The target was a protein-disulfide reductase from Cucujiformia, possibly a single domain of the full protein. Its binding site was a mostly helical surface that mixed charged, polar and hydrophobic side chains.

Target sequence: MDMLHGRKVISKDGSLHPIKNVLRNKRILIYFFSASYINRPELFQKLRTLYQENLKRGSGMEILYVSSDTDEKNFKYDFNIRQGPWLAVPFRDSLADELRFKYDISSLPTLIVVNKEGDIITRSGRQELEKLGINVIVTWTEYIQQ

The starting design was a 68-residue minibinder: MEKEEILEILLDILKVLKKEEMALEAERFDLEQSKGDNSEEIKKVSEEWKKVVKILSEVEKEYFKVAN

The binder's first helix ran from target Y77 and I81, past R48, to T49 and E53. Its second helix met target P41, Y77 and R82. All structures and effects on binding described here were computational predictions, not measurements.

## Variant 1: L7E+F29Y

With L7E+F29Y, the modelled interaction got much stronger. Binder L7 had lacked a steady partner, whereas glutamate formed a salt bridge with target K73. Farther along the first helix, tyrosine kept the ring contacts with target T49 and E53, reached Q52, and added a hydrogen bond to E53, which a phenylalanine side chain cannot make. Either mutation or both could explain the gain. This variant became the current lead.

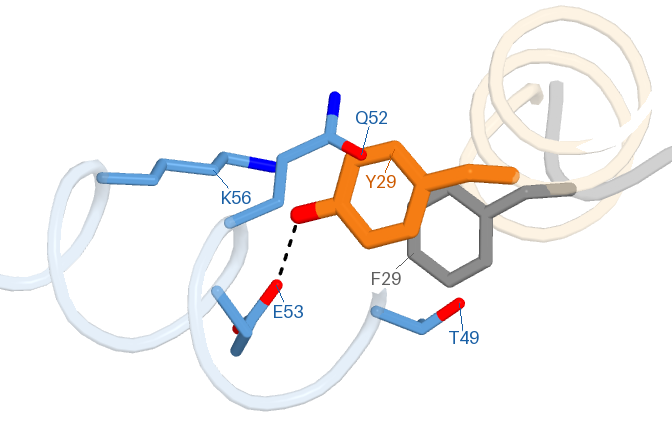
F29Y is shown with the old side chain in gray, the new one in orange, and target T49, Q52, E53 and K56 in blue. The close-ups each come from a single predicted structure, whose polar contacts are dashed; only those that persist from model to model count as bonds in the text.

## Variant 2: F64D

F64D was predicted to destabilize the complex. Near the end of the second helix, the phenylalanine had rested against target Y77, while aspartate found no lasting contact. The binder shifted, and its W49 lost target P41, E42 and Q45. The ring probably helped seat the whole helix, and it was retained.

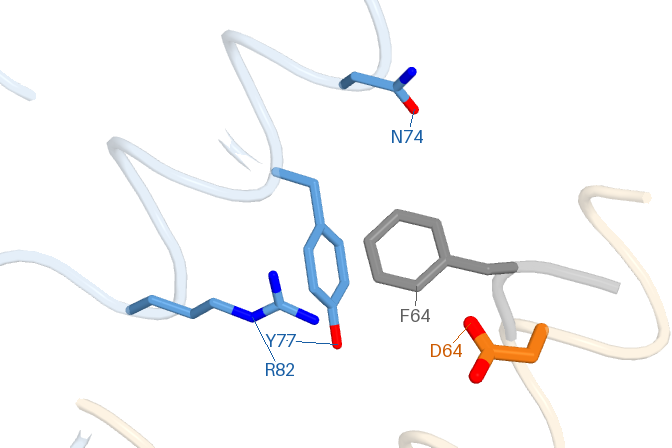
F64D is shown with target N74, Y77 and R82.

## Variant 3: A67S

The A67S variant was predicted to bind better. Alanine and serine alike only grazed target K73 from the tip of the second helix, so the contacts did not explain the gain. The mutation joined L7E+F29Y in the current lead.

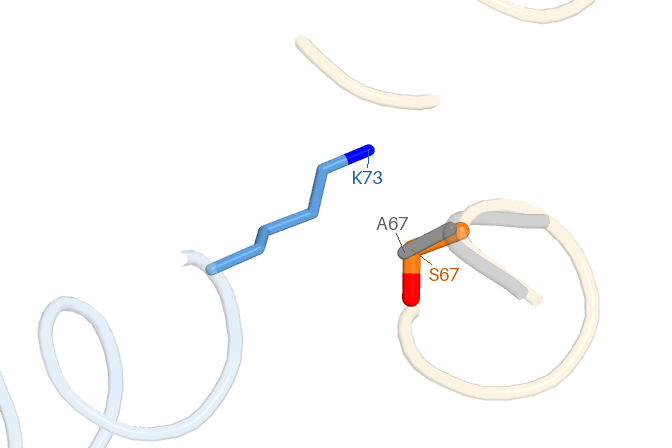
A67S is shown beside target K73.

## Variant 4: Y29D+F64L

Y29D+F64L made the modelled interaction much weaker. Aspartate hydrogen-bonded to target T49 but gave up the tyrosine's contact with Q52 and its bond to E53. Leucine lost target Y77 and merely brushed N74. Two aromatic rings disappeared together, so their separate costs could not be read here. Neither mutation was kept.

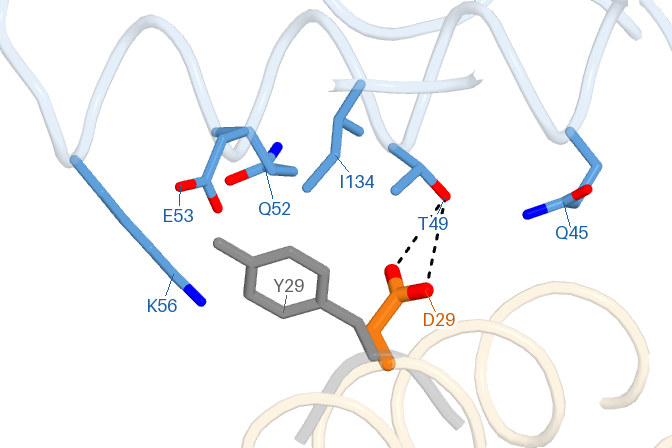
Y29D is shown with target Q45, T49, Q52, E53, K56 and I134.

## Variant 5: L14E+E21D

L14E+E21D was predicted to destabilize the complex severely and was dropped. Binder E14 still lay against target Y77 and added a hydrogen bond, but it placed a charge where leucine had offered a hydrophobic surface. Binder D21, one carbon shorter than glutamate, lost the salt bridge to target R48. Binder L11, K15 and K18 also came away from target I81. Either mutation could have been responsible.

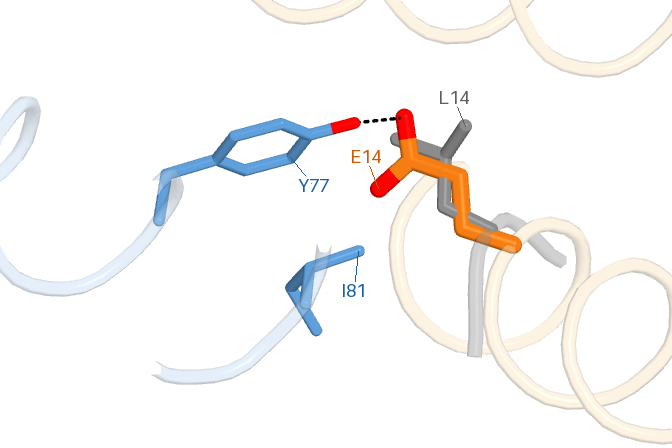
L14E is shown with target Y77 and I81.

## Variant 6: E25D+Y63I

Predicted binding was far worse with E25D+Y63I, so the current lead stood. Aspartate preserved the salt bridge to target R48 and gained a hydrogen bond to Q45. Isoleucine lost the tyrosine's contact with target Y77, and binder L11 and K15 lost their hold on the target's Y77 and I81 patch. Poorer packing was a plausible cause, although neither mutation was tested alone.

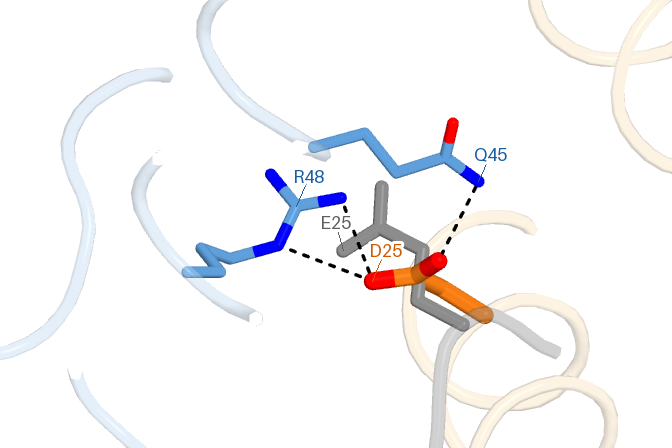
E25D is shown with target Q45 and R48.

## Variant 7: E60N

E60N greatly weakened the modelled interaction and was set aside. From the second helix, glutamate had leaned on target Y77, hydrogen-bonded to it and formed a salt bridge with R82. The variant could not be placed reliably on the target, leaving its contacts unknown. Asparagine, being shorter and neutral, probably could not serve both partners.

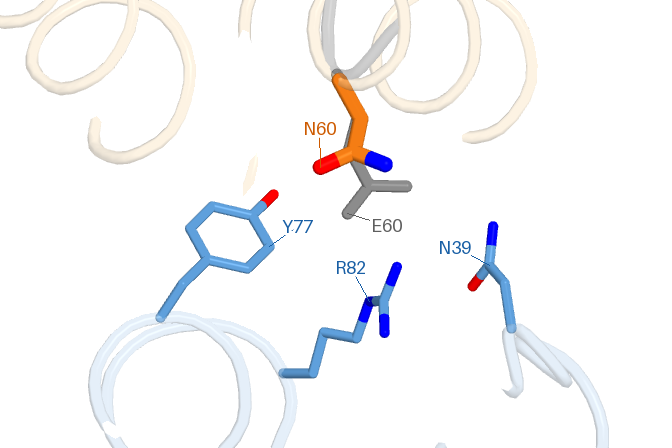
E60N is overlaid on the earlier design's pose, with target N39, Y77 and R82.

## Variant 8: K18E

The K18E variant was predicted to bind worse. In the first helix, lysine had touched target I81 and R82 while sitting near the like charge of R48. Glutamate made a salt bridge with R48 and kept I81, but lost R82. An attractive charge pair was evidently not enough, and the contacts gave no clear reason for the decline. Lysine stayed in the current lead.

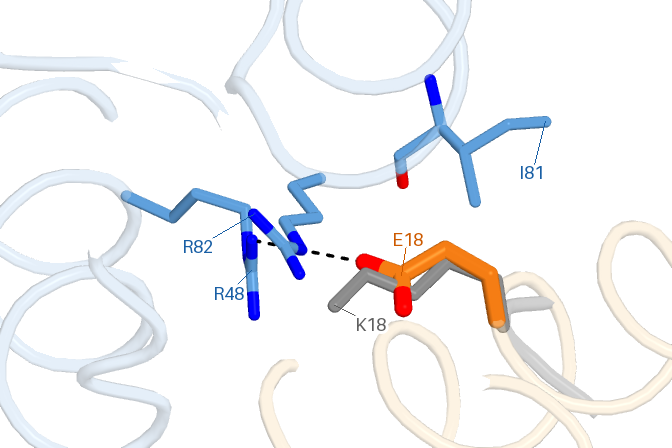
K18E is shown with target R48, I81 and R82.

## Variant 9: Q33E

Q33E left predicted binding about the same and was not adopted. Late in the first helix, glutamine had only skimmed target K56 and I134. Glutamate formed a salt bridge with K56 but also approached the negative charge of target E53, so attraction and repulsion may have cancelled.

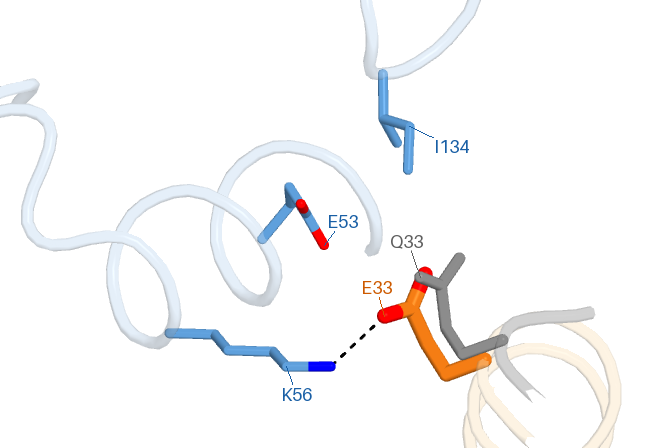
Q33E is shown with target E53, K56 and I134.

## Variant 10: M22E

The modelled interaction was essentially unchanged by M22E. Both side chains lay against target R48 from the middle of the first helix, and glutamate made no salt bridge despite its opposite charge. Elsewhere, binder E60 gained a hydrogen bond to target N39, without evident benefit. Methionine was retained.

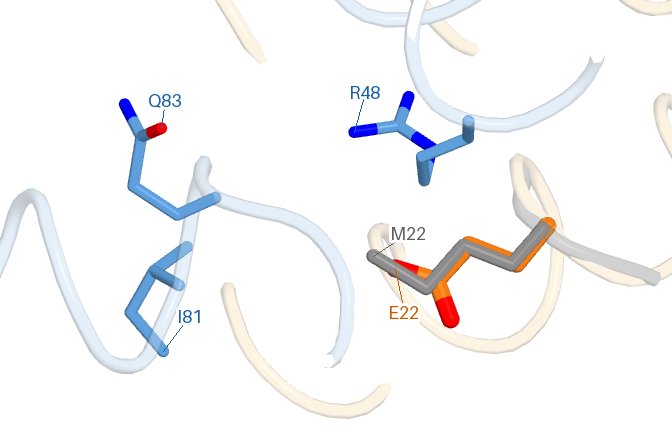
M22E is shown with target R48, I81 and Q83.

## Variant 11: E60F+F64V

E60F+F64V was predicted to destabilize the complex greatly. Binder F60 touched target S36, D78 and R82, but could supply neither the hydrogen bond to Y77 nor the salt bridge to R82. Valine lost target Y77 and scarcely reached N74. Several first-helix contacts with target Y77 and I81 also vanished, suggesting that the whole patch had loosened. The pair was discarded.

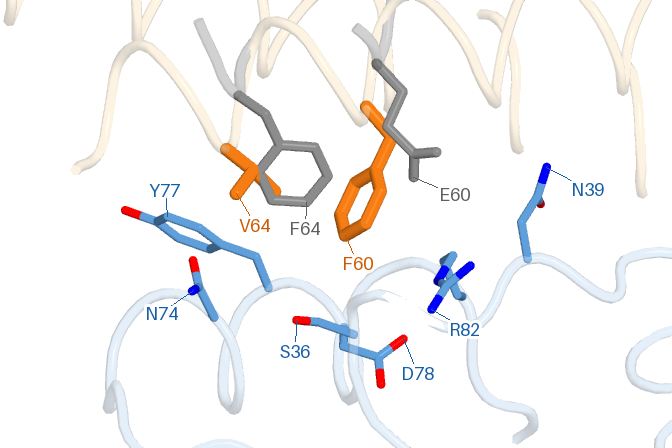
E60F+F64V is shown with target S36, N39, N74, Y77, D78 and R82.

## Variant 12: F64L

On its own, F64L made the modelled interaction much weaker and was not kept. Leucine failed to maintain the contact with target Y77, and the binder moved, with its L14 also leaving that ring. Together with F64D, this suggested a need for phenylalanine's size and flat shape beyond simple hydrophobicity. F64L could also have accounted for the decline in variant 4, leaving the cost of Y29D uncertain.

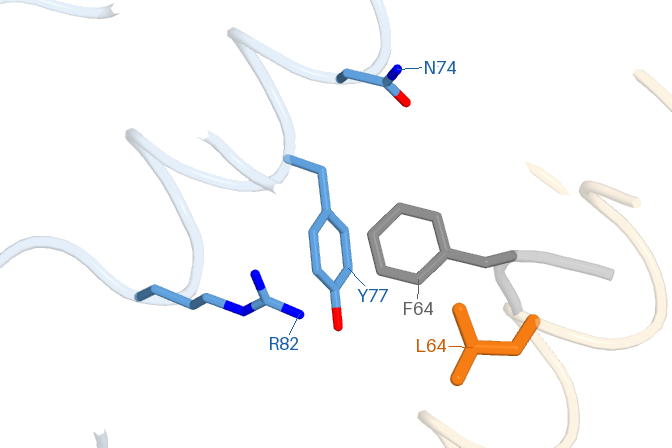
F64L is shown with target N74, Y77 and R82.

## Variant 13: E60R

With E60R, the binder was predicted to bind far worse. Arginine still touched target Y77, but the hydrogen bond and the salt bridge to target R82 were gone, and the binder settled differently. Every replacement tried here had removed the carboxylate, which pointed to that group as the important feature. Glutamate remained.

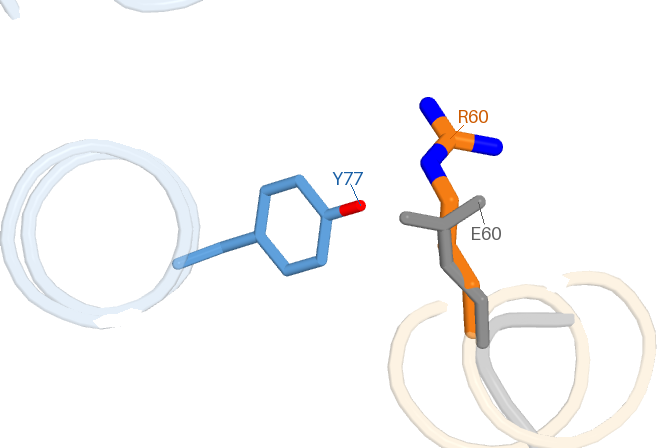
E60R is shown with target Y77, with the old binder overlaid on the new pose.

## Variant 14: K18Y+V53K

K18Y+V53K made little difference to predicted stability. Tyrosine kept target I81 and R82 without placing a positive charge near R48. Binder K53 lost valine's contact with target P41 and only brushed Q45. Binder W49 left target P41 and E42, while binder D30 gained bonds to target Q52 and K56. Gains and losses may have balanced, and neither mutation was carried forward.

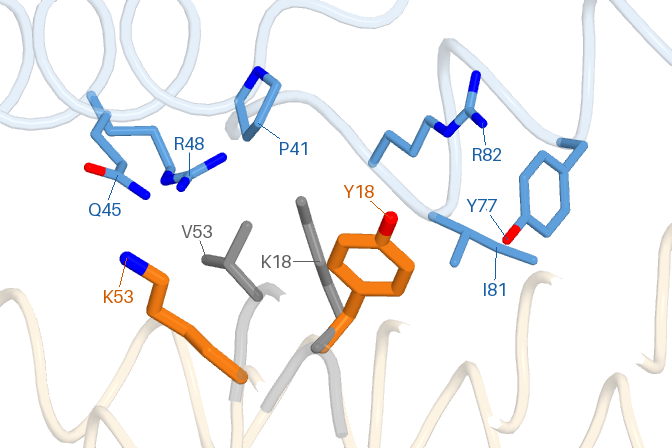
K18Y+V53K is shown with target P41, Q45, R48, Y77, I81 and R82.

## Variant 15: M22W

Predicted binding held roughly steady with M22W. Methionine had contacted target R48, and the larger tryptophan also reached target K12, Q83, G84 and P85. However, the binder shifted and its L11 and L14 lost target Y77, so the new surface may simply have replaced the old. The current lead was unchanged.

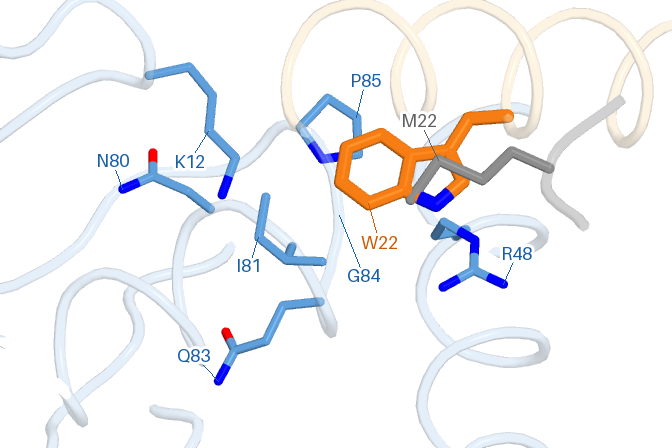
M22W is shown with target K12, R48, N80, I81, Q83, G84 and P85.

## Variant 16: K18N

K18N was predicted to stabilize the complex and entered the current lead. Asparagine kept target I81, lost R82 and removed the like charge near R48. Binder S57 gained a hydrogen bond to target N39, and binder F64 reached target S36. Charge relief alone was an unlikely explanation, since glutamate and tyrosine had also offered it. A small, neutral side chain may have let the helices settle more favorably.

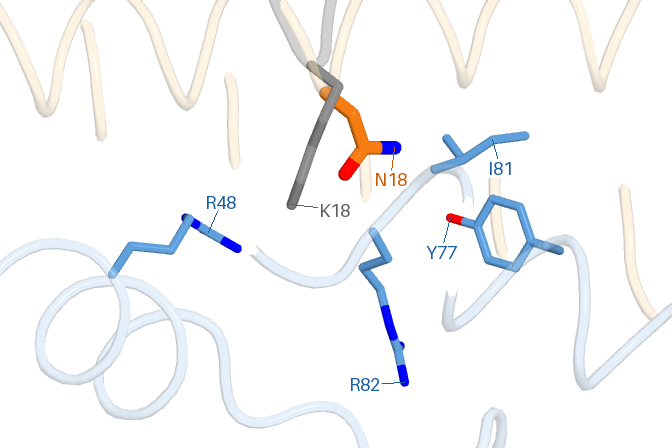
K18N is shown with target R48, Y77, I81 and R82.

## The resulting design

The best design overall carried L7E+K18N+F29Y+A67S. It was predicted to bind far better than the start, and its interface was modelled with confidence.

Final sequence: MEKEEIEEILLDILKVLNKEEMALEAERYDLEQSKGDNSEEIKKVSEEWKKVVKILSEVEKEYFKVSN

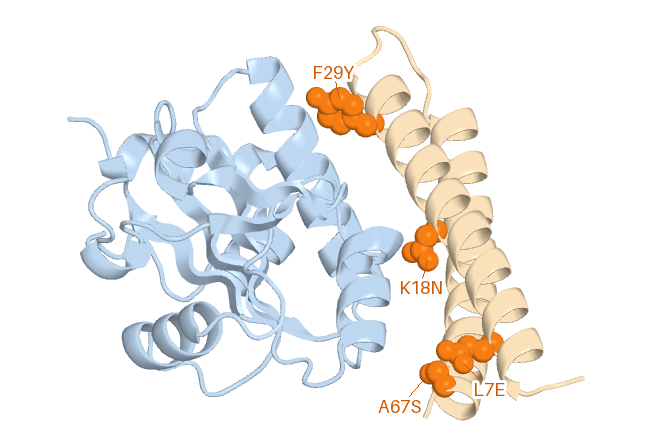
The final complex is shown with the target in pale blue, the binder in pale orange, and the side chains changed by L7E+K18N+F29Y+A67S as orange spheres.

The predictions favored a binder that surrounded target Y77. The clearest preferences were binder E60, bridging target Y77 and R82, and an aromatic ring at binder F64. Binder L11, L14, K15 and Y63 completed the packing around target Y77 and I81, while binder E21 and E25 paired with target R48, though none of these was mutated alone.

The models also favored a small, neutral amide at binder position 18 and, for unclear reasons, serine at 67. Glutamate at 7, facing target K73, and tyrosine at 29, bonding to target E53, were favored as a pair. Binder positions 22 and 33 tolerated the mutations tried.

The predictions argued against removing the acid at binder position 60, replacing the ring at 64 with a smaller side chain, or placing an acid at 18. New hydrogen bonds did not rescue predicted binding in variants 5, 6 and 11, so the models favored preserving the packing around target Y77 and I81 before adding contacts elsewhere.